# Designing a nanobody against a Clupeidae eotaxin-like protein

The target was eotaxin-like isoform X1, a chemokine-like protein from the herring family, Clupeidae.

Target sequence: MILEKTKQVLILTLLVLLSGWVNCQAGKFRRPTKVSTQCCTKVSNAVIRNITEAKPQSALAPCVEAILFITNDGKKFCTNPKARWVKGALKALIMATRLEVDTTSP

The binding site spanned strands, adjoining loops and a helical stretch, and offered nonpolar side chains interspersed with charged ones. The binder was a nanobody (VHH), numbered here sequentially along its chain rather than by an antibody scheme.

Starting binder sequence: DVQLVESGGGLVQPGGSLRLSCAASESMSPDDSLAWYRQGPGEQRELVAVIFGAFVIDYADSVKGRFTISRDNAKNMVYLLMSNLRPEDTAVYYCNRVNSEPWGQGTQVTVSS

Modelled complex:
């Protein structure tokens, strides 16, 4: 039966993927396509206005701990996560993005 | 594709503790932000805690000092440690990526004497 063969093939491929995947291939991770060579290596405490997007960056040499903010004109800023304004800005952005998805219809 | 499975809920007495777990079916990248939400009977779903990458962003005022969100990157896990539980903490708790519409089944926490 085609369904039985498909099920056995899926089981065999899952076993092969699990044994190899657990080690290094989780989620088709290919380092060069996901890793930016231009990560934040230094940060600023300057307040950023008109933020539309944020990306966290963990400390992983040469990259430092940072928040990458992106503004409505496409500019990118490497920001110190410990700056007092940052948590509030991230919280507002996260809540606004959720609401904006519901209200993006004009 | 990424599935988030909540677990660790149960029945607990007031003042008790529980640790909720959120397991991802795929590795979570540093760009992922995760939140715990809860929805009590007849209530709107509310944000409980947010972790953005490795950064704890905030807690709902009602849980500050009692709940702790944490993340274990090596295990692909996010946790919510709930202490000093009160009856008003009774809810279904959800773990989700921020701005994600698909919700998991959640894990029920019931605080009752």
């Amino acid at each position: 039966m085609i369904l039985e063969k498909t099920k056995q093939v899926l089981i065999l491929t899952l076993l092969v993927l699990l044994s190899g995947w657990v080690n290094c291939q989780a989620g088709k991770f290919r380092r060069p396509t996901k890793v930016s060579t231009q990560c934040c290596t230094k940060v600023s405490n300057a307040v950023i206005r008109n933020i539309t997007e944020a990306k966290p960056q963990s400390a992983l040499a040469p990259c430092v701990e940072a928040i990458l903010f992106i503004t409505n004109d496409g500019k990118k800023f490497c920001t110190n996560p410990k700056a007092r304004w940052v948590k509030g800005a991230l919280k507002a952005l996260i809540m606004a993005t959720r609401l904006e998805v519901d209200t993006t219809s004009p | 594709d990424v599935q988030l499975v909540e677990s660790g809920g149960g029945l607990v007495q007031p003042g008790g503790s529980l640790r909720l777990s959120c397991a991802a079916s795929e590795s979570m990248s540093p760009d992922d932000s995760l939140a715990w939400y809860r929805q009590g009977p007849g209530e709107q779903r509310e944000l409980v805690a947010v972790i953005f990458g490795a950064f704890v962003i905030d807690y709902a005022d009602s849980v500050k000092g009692r709940f702790t969100i944490s993340r274990d990157n090596a295990k692909n896990m996010v946790y919510l440690l709930m202490s000093n539980l009160r009856p008003e903490d009774t809810a279904v708790y959800y773990c989700n990526r921020v701005n994600s519409e698909p919700w998991g089944q959640g894990t029920q926490v019931t605080v009752s004497s």

At the outset, the binder's second complementarity-determining region (CDR2) supplied most of the interface. Its F52 and F55 covered a patch that included target A54, P56, I67, P81 and L90, while its I57 lay against helical L90 and K91 and its D58 formed a salt bridge with that lysine. Binder Y37, V98 and N99 met target R98, I94 and T97, respectively. All structures and binding effects described here were computed, and none is an experimental result.

## Variant 1

S27M/D31E/G53Y/N99A ranked about level with the starting design, which remained the running best. In the binder, E31 of CDR1 and Y53 of CDR2 made fuller contact with target P56, but A99 in CDR3 gave up target T97, and F52 lost target K55 and I67. Gains and losses may have cancelled.

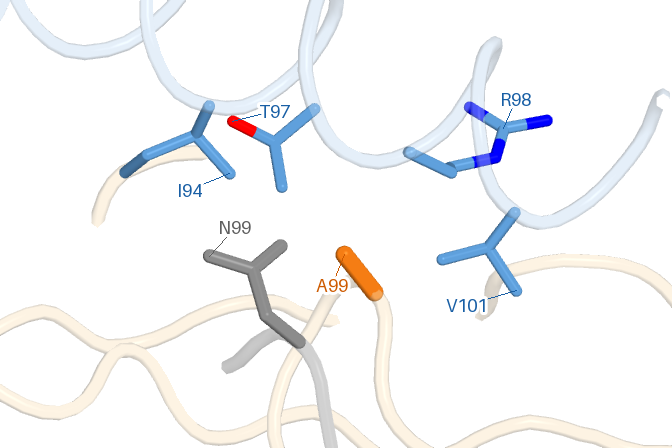
Binder N99A near target I94, T97, R98 and V101, with the old side chain gray, the new one orange and target residues blue. Dashes in these pictures mark polar contacts in a single prediction; the description keeps to bonds found in a majority of the models.

## Variant 2

P30D/V56L left predicted affinity essentially unchanged and was not kept. Binder V56 had made a backbone hydrogen bond to target K87; the larger leucine instead rested against K87 and L90. The binder shifted and its I57 lost target L90 and K91, possibly offsetting the new packing. Binder position 30 stayed peripheral.

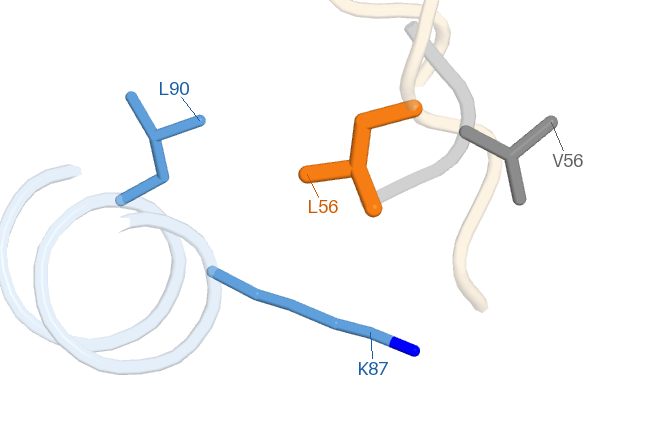
Binder V56L beside target K87 and L90.

## Variant 3

With D31E/I57V, predicted affinity rose, and this variant became the running best. Binder D31 had only grazed target K55 and P56, whereas the longer glutamate packed against both. Binder V57 retained target L90 and K91 and added I94, which binder F52 now also reached. The smaller valine may have let CDR2 settle against the helix, although neither substitution was tested alone.

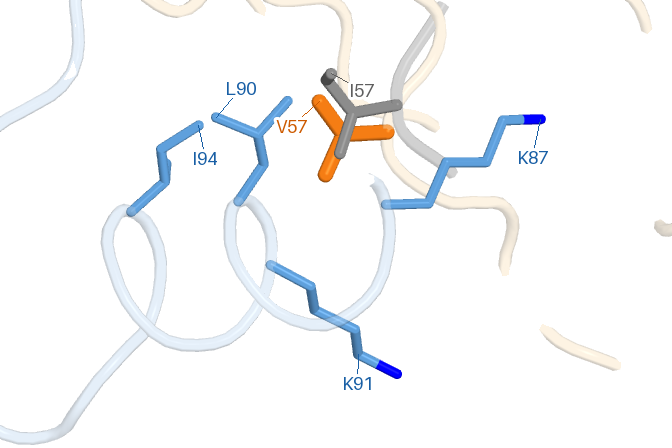
Binder I57V among target K87, L90, K91 and I94.

## Variant 4

E31A/S33K/F52Y/G53L ranked far worse than the running best, and the binder could not be placed reliably. Its S33 had touched target I94, and its F52 had occupied the largely nonpolar patch between strands and helix. Adding a charge, a hydroxyl and neighbouring bulk plausibly disrupted that fit.

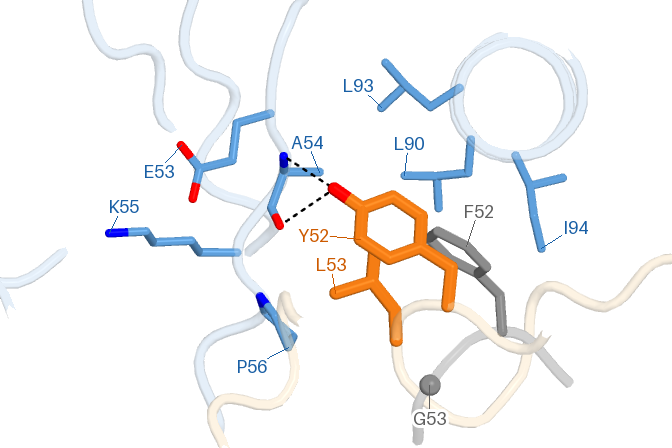
Binder F52Y/G53L with target E53, A54, K55, P56, L90, L93 and I94.

## Variant 5

Predicted affinity fell sharply with P30L/F52Y/F55Y/V57L. Both tyrosines found hydrogen bonds, binder Y52 to the backbone of target A54 and binder Y55 to target E65. However, Y52 lost target K55 and I67, and binder L57 lost target K91 and I94, while L30 in CDR1 made only glancing contact. A hydroxyl must shed water to enter an interface, so the new bonds may not have repaid the lost packing.

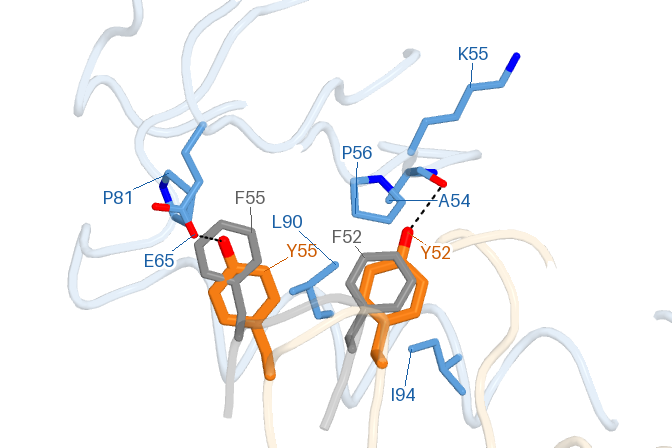
Binder F52Y/F55Y with target A54, K55, P56, E65, P81, L90 and I94.

## Variant 6

V50S/F52M/F55N/D58G was predicted to bind much more weakly, and no dependable complex emerged. The substitutions removed both phenylalanine rings from CDR2, along with the carboxylate paired with target K91. The loop probably lost its nonpolar and electrostatic anchors together.

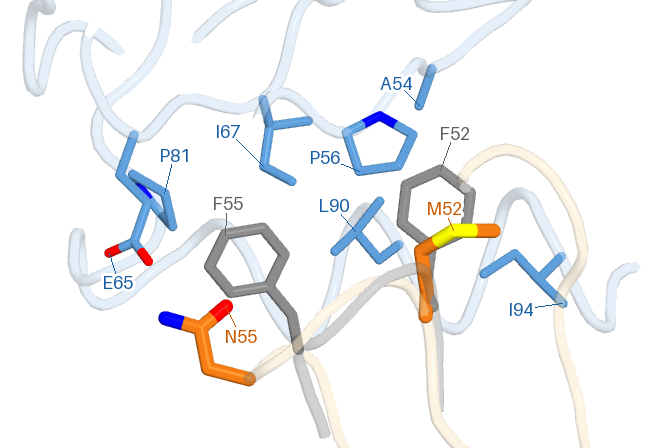
Binder F52M/F55N, laid onto the earlier design's pose, near target A54, P56, E65, I67, P81, L90 and I94.

## Variant 7

P30A/S100G ranked better and was carried forward with D31E/I57V. Neither new residue made steady contact with the target. Nearby, binder D32 gained a salt bridge with target K55 and took over from binder E31 against target P56. Removing proline and introducing glycine both free the backbone, so the benefit may have come indirectly from CDR1 or CDR3 rearranging.

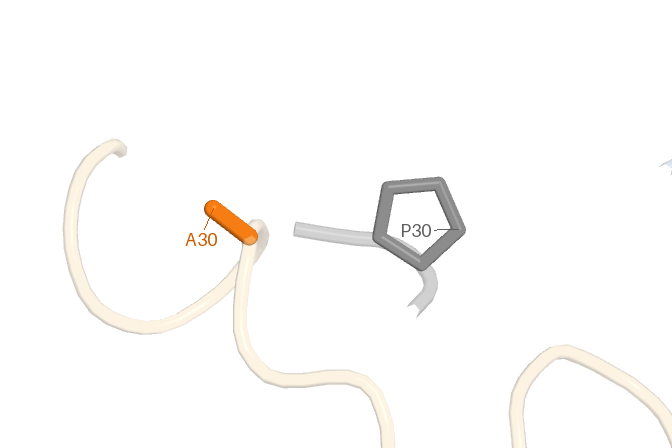
Binder P30A, with the old binder laid onto the new pose and no target residue close enough to draw.

## Variant 8

Predicted affinity was lower for D58F/N99G. Binder F58 lay against target K91 and M95 but could not replace the aspartate's salt bridge. In CDR3, glycine lost the contacts that N99 had made with target R98 and V101. The added nonpolar surface apparently did not compensate.

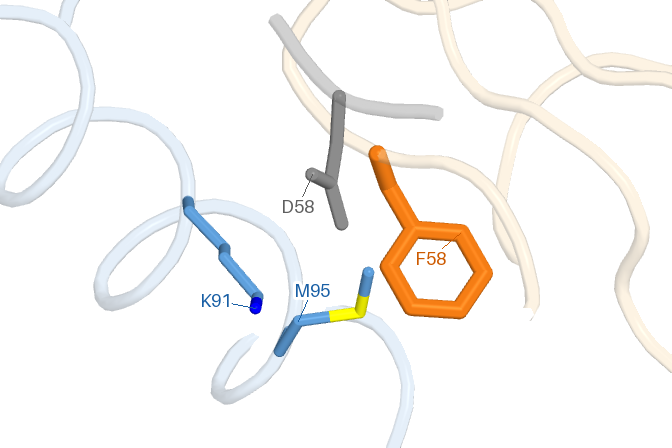
Binder D58F beside target K91 and M95.

## Variant 9

D32N/F55W/D58T/N99W ranked far below the running best. In a shifted pose, binder W55 added target P56, and binder W99 reached target L93 and hydrogen-bonded to T97. Neutralizing the two aspartates, however, removed the salt bridges to target K55 and K91, which may have outweighed the extra aromatic packing.

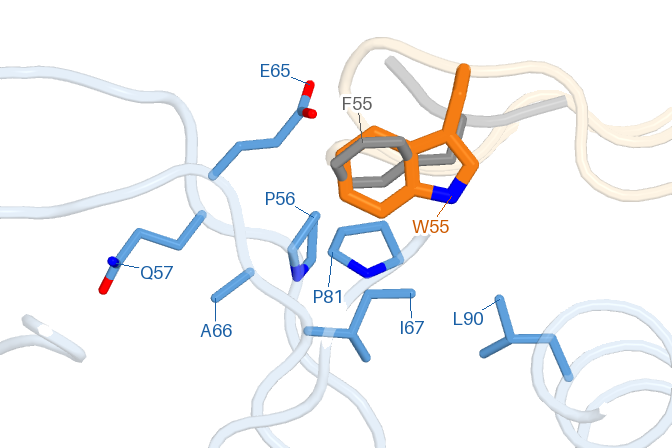
Binder F55W with target P56, Q57, E65, A66, I67, P81 and L90.

## Variant 10

F52W/F55I was predicted to bind more weakly. Binder W52 kept target A54 and L90 and gained I94, but left K55, P56 and I67. Binder I55 lay against target P56, Q57, E65 and P81. As the pose shifted, binder D32 lost its salt bridge and binder V57 lost target L90, costs that the new helix contacts seemingly did not cover.

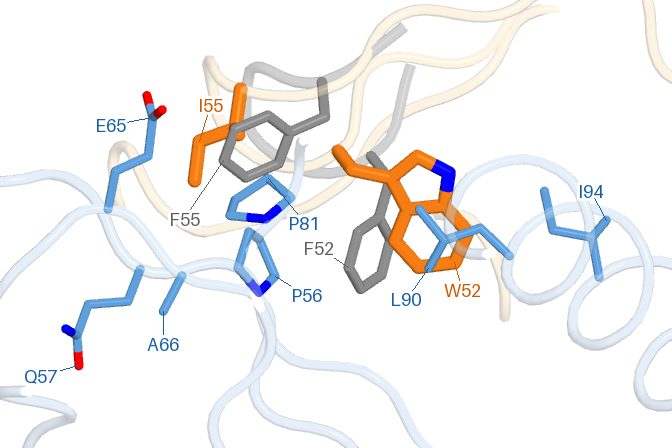
Binder F52W/F55I with target P56, Q57, E65, A66, P81, L90 and I94.

## Variant 11

F52W/F55Y ranked worse than the running best. Here binder W52 kept all the phenylalanine's partners and added target I94, while binder Y55 hydrogen-bonded to target E65. Binder D32 again lost target K55 and P56, suggesting that the larger CDR2 rings were accommodated at the expense of CDR1.

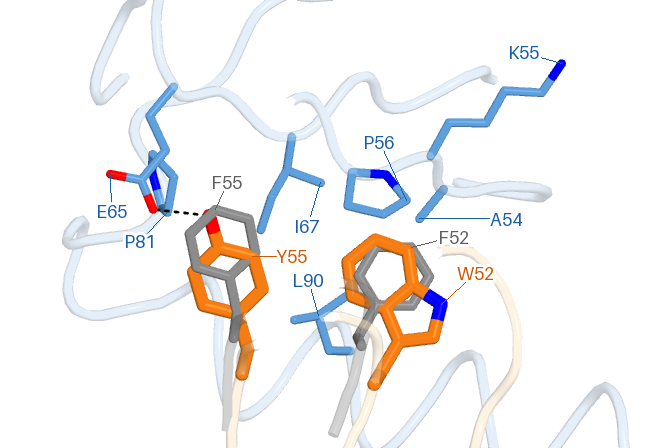
Binder F52W/F55Y with target A54, K55, P56, E65, I67, P81 and L90.

## Variant 12

For F52Y/N99Q, predicted affinity fell steeply. Binder F52 had covered the nonpolar patch and N99 had touched target R98 and V101, but the variant's placement was too uncertain to assign new contacts. A poorly accommodated tyrosine hydroxyl was one possible cause.

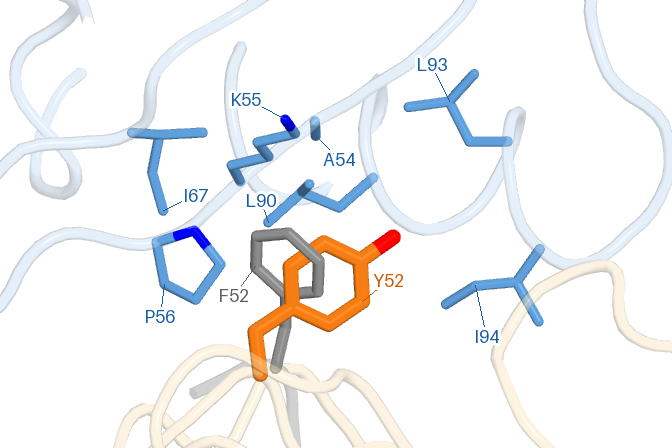
Binder F52Y with target A54, K55, P56, I67, L90, L93 and I94.

## Variant 13

F52Y/V57I ranked far worse and likewise gave no trustworthy pose. Binder V57 had contacted target L90, K91 and I94, and isoleucine merely restored the starting residue. Suspicion therefore fell on binder Y52, shared with variants 4, 5 and 12, although it was never introduced alone.

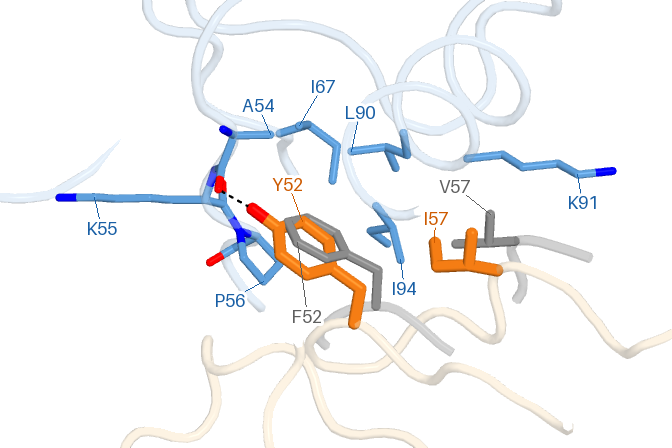
Binder F52Y/V57I with target A54, K55, P56, I67, L90, K91 and I94.

## Variant 14

F52W/A54Q/F55I/E101G was predicted to bind more tightly and became the running best. Binder W52 sat against target A54, L90 and I94, and binder I55 covered target P56, E65, I67 and P81. In CDR3, E101 had lacked a steady partner, whereas G101 made a backbone hydrogen bond to target R98. The pose shifted, sacrificing the binder's D32 salt bridge but bringing framework Y37 and R45 onto target L99.

This variant differed from variant 10 only by A54Q/E101G, so that pair turned a loss into a gain. Because binder Q54 only brushed target S58, glycine seemed the likelier contributor, perhaps by letting the CDR3 backbone approach the helix.

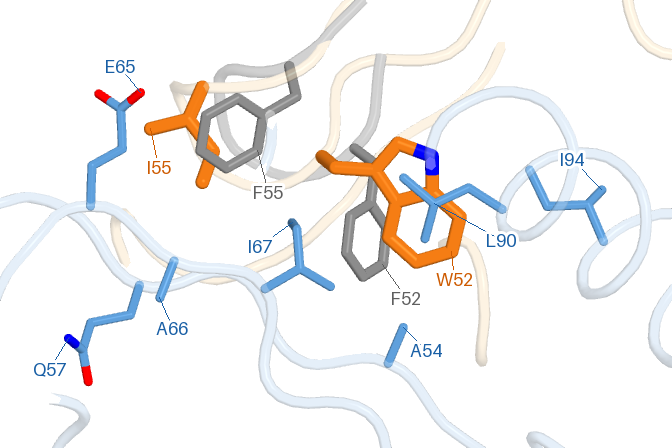
Binder F52W/F55I with target A54, Q57, E65, A66, I67, L90 and I94.

## Variant 15

Predicted affinity was far lower with G53L/D58G/R97E/G101D, and no convincing bound arrangement was found. The binder lost the aspartate that paired with target K91 and the glycine that bonded to target R98. Added bulk at binder position 53 or charge reversal at 97 could also have disturbed the loops.

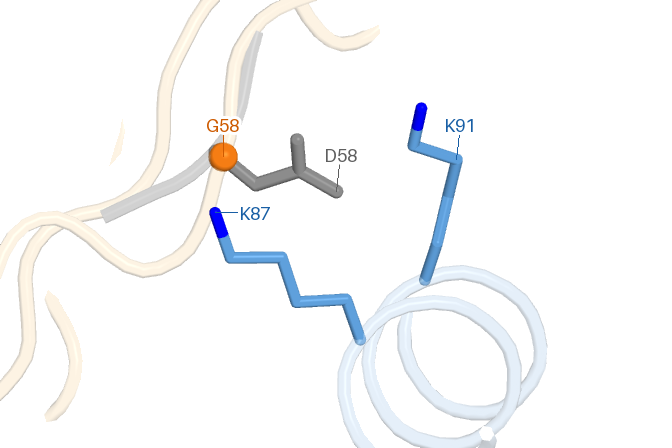
Binder D58G, laid onto the earlier design's pose, near target K87 and K91.

## Variant 16

W52I/G53V/V56Q/D58Q ranked much worse. The binder adopted a different pose, with its I52 on target A89, A92 and L93, its Q56 at target N50 and I51, and its Q58 hydrogen-bonded to target E100. Binder V53 made only faint contacts. Without the large ring and the salt bridge, CDR2 probably had too little to hold it in its former place.

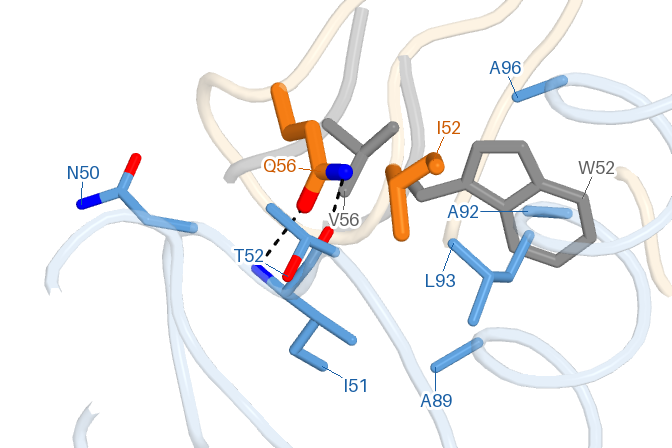
Binder W52I/V56Q, with the old binder laid onto the new pose, near target N50, I51, T52, A89, A92, L93 and A96.

## Variant 17

S33R/G101A caused a large fall in predicted affinity. Binder S33 had skimmed target P56, and the long arginine instead hydrogen-bonded to target T97. The pose shifted, binder A101 lost the bond to target R98, and the framework left target L99. Either the arginine displaced the binder or even a methyl group was unwelcome at position 101; the variant did not separate these possibilities.

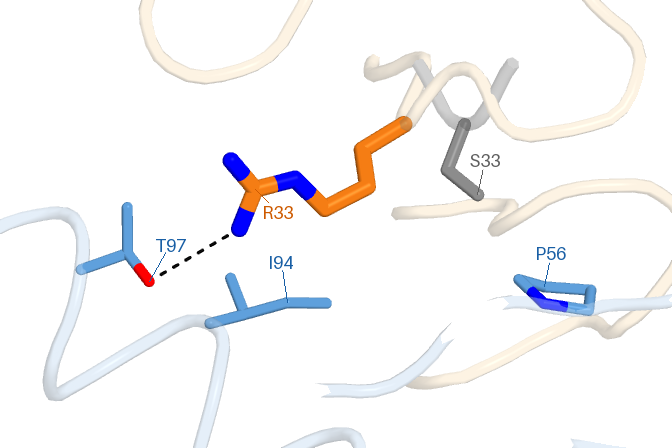
Binder S33R with target P56, I94 and T97.

## Variant 18

D58Y/G101D was predicted to bind far more weakly. In a different pose, binder Y58 leaned on target K91 and M95 without a salt bridge, and binder D101 had no steady partner. An acid might have seemed suited to target R98, but it did not replace the glycine's backbone hydrogen bond.

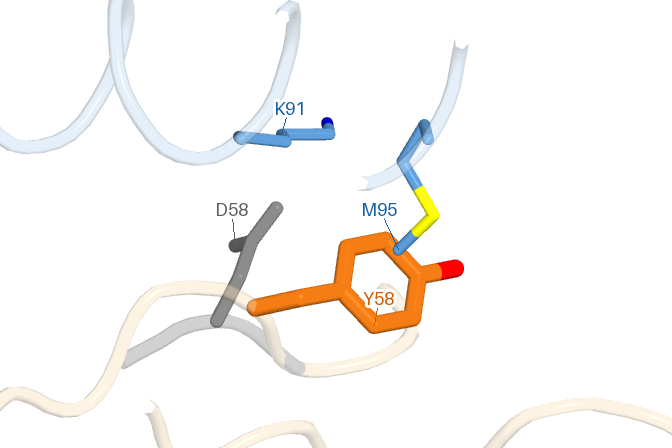
Binder D58Y, with the old binder laid onto the new pose, beside target K91 and M95.

## The final design and what the target favored

Variant 14 was the best overall. It carried P30A/D31E/F52W/A54Q/F55I/I57V/S100G/E101G, ranked far better than the start and had a confidently predicted interface.

Final binder sequence: DVQLVESGGGLVQPGGSLRLSCAASESMSAEDSLAWYRQGPGEQRELVAVIWGQIVVDYADSVKGRFTISRDNAKNMVYLLMSNLRPEDTAVYYCNRVNGGPWGQGTQVTVSS

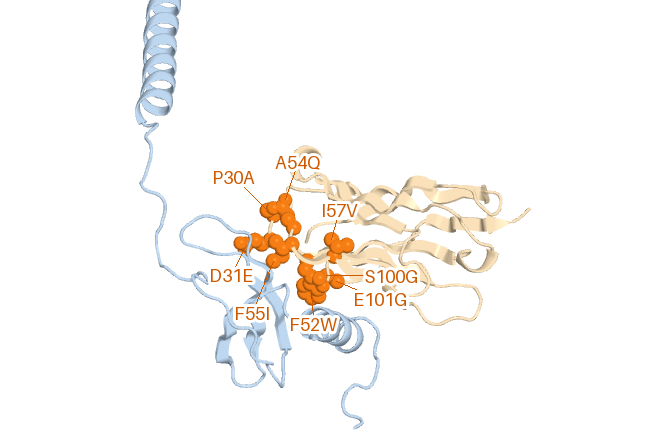
The whole final complex, with the target pale blue, the binder pale orange and side chains that differ from the start as orange spheres.

The predictions favored a nonpolar CDR2 core: an aromatic ring at binder position 52 against target A54, L90 and I94, a hydrophobic side chain at 55 over target P56, I67 and P81, and compact valines at 56 and 57 beside the helix. Binder Y37, L47, V50 and V98 completed the packing around target I94. Tryptophan and isoleucine outranked the original phenylalanines only when accompanied by A54Q/E101G.

Around this core, the predictions favored aspartate at binder position 58 for target K91, and glycines at 100 and 101 whose backbones bonded to target R98. Every variant that introduced binder Y52, replaced D58 or replaced G101 ranked worse, although each carried other substitutions too. The models thus argued against placing a tyrosine hydroxyl at position 52, trading the salt bridge at 58 for bulk, or restoring a side chain at 101, where CDR3 met the helix.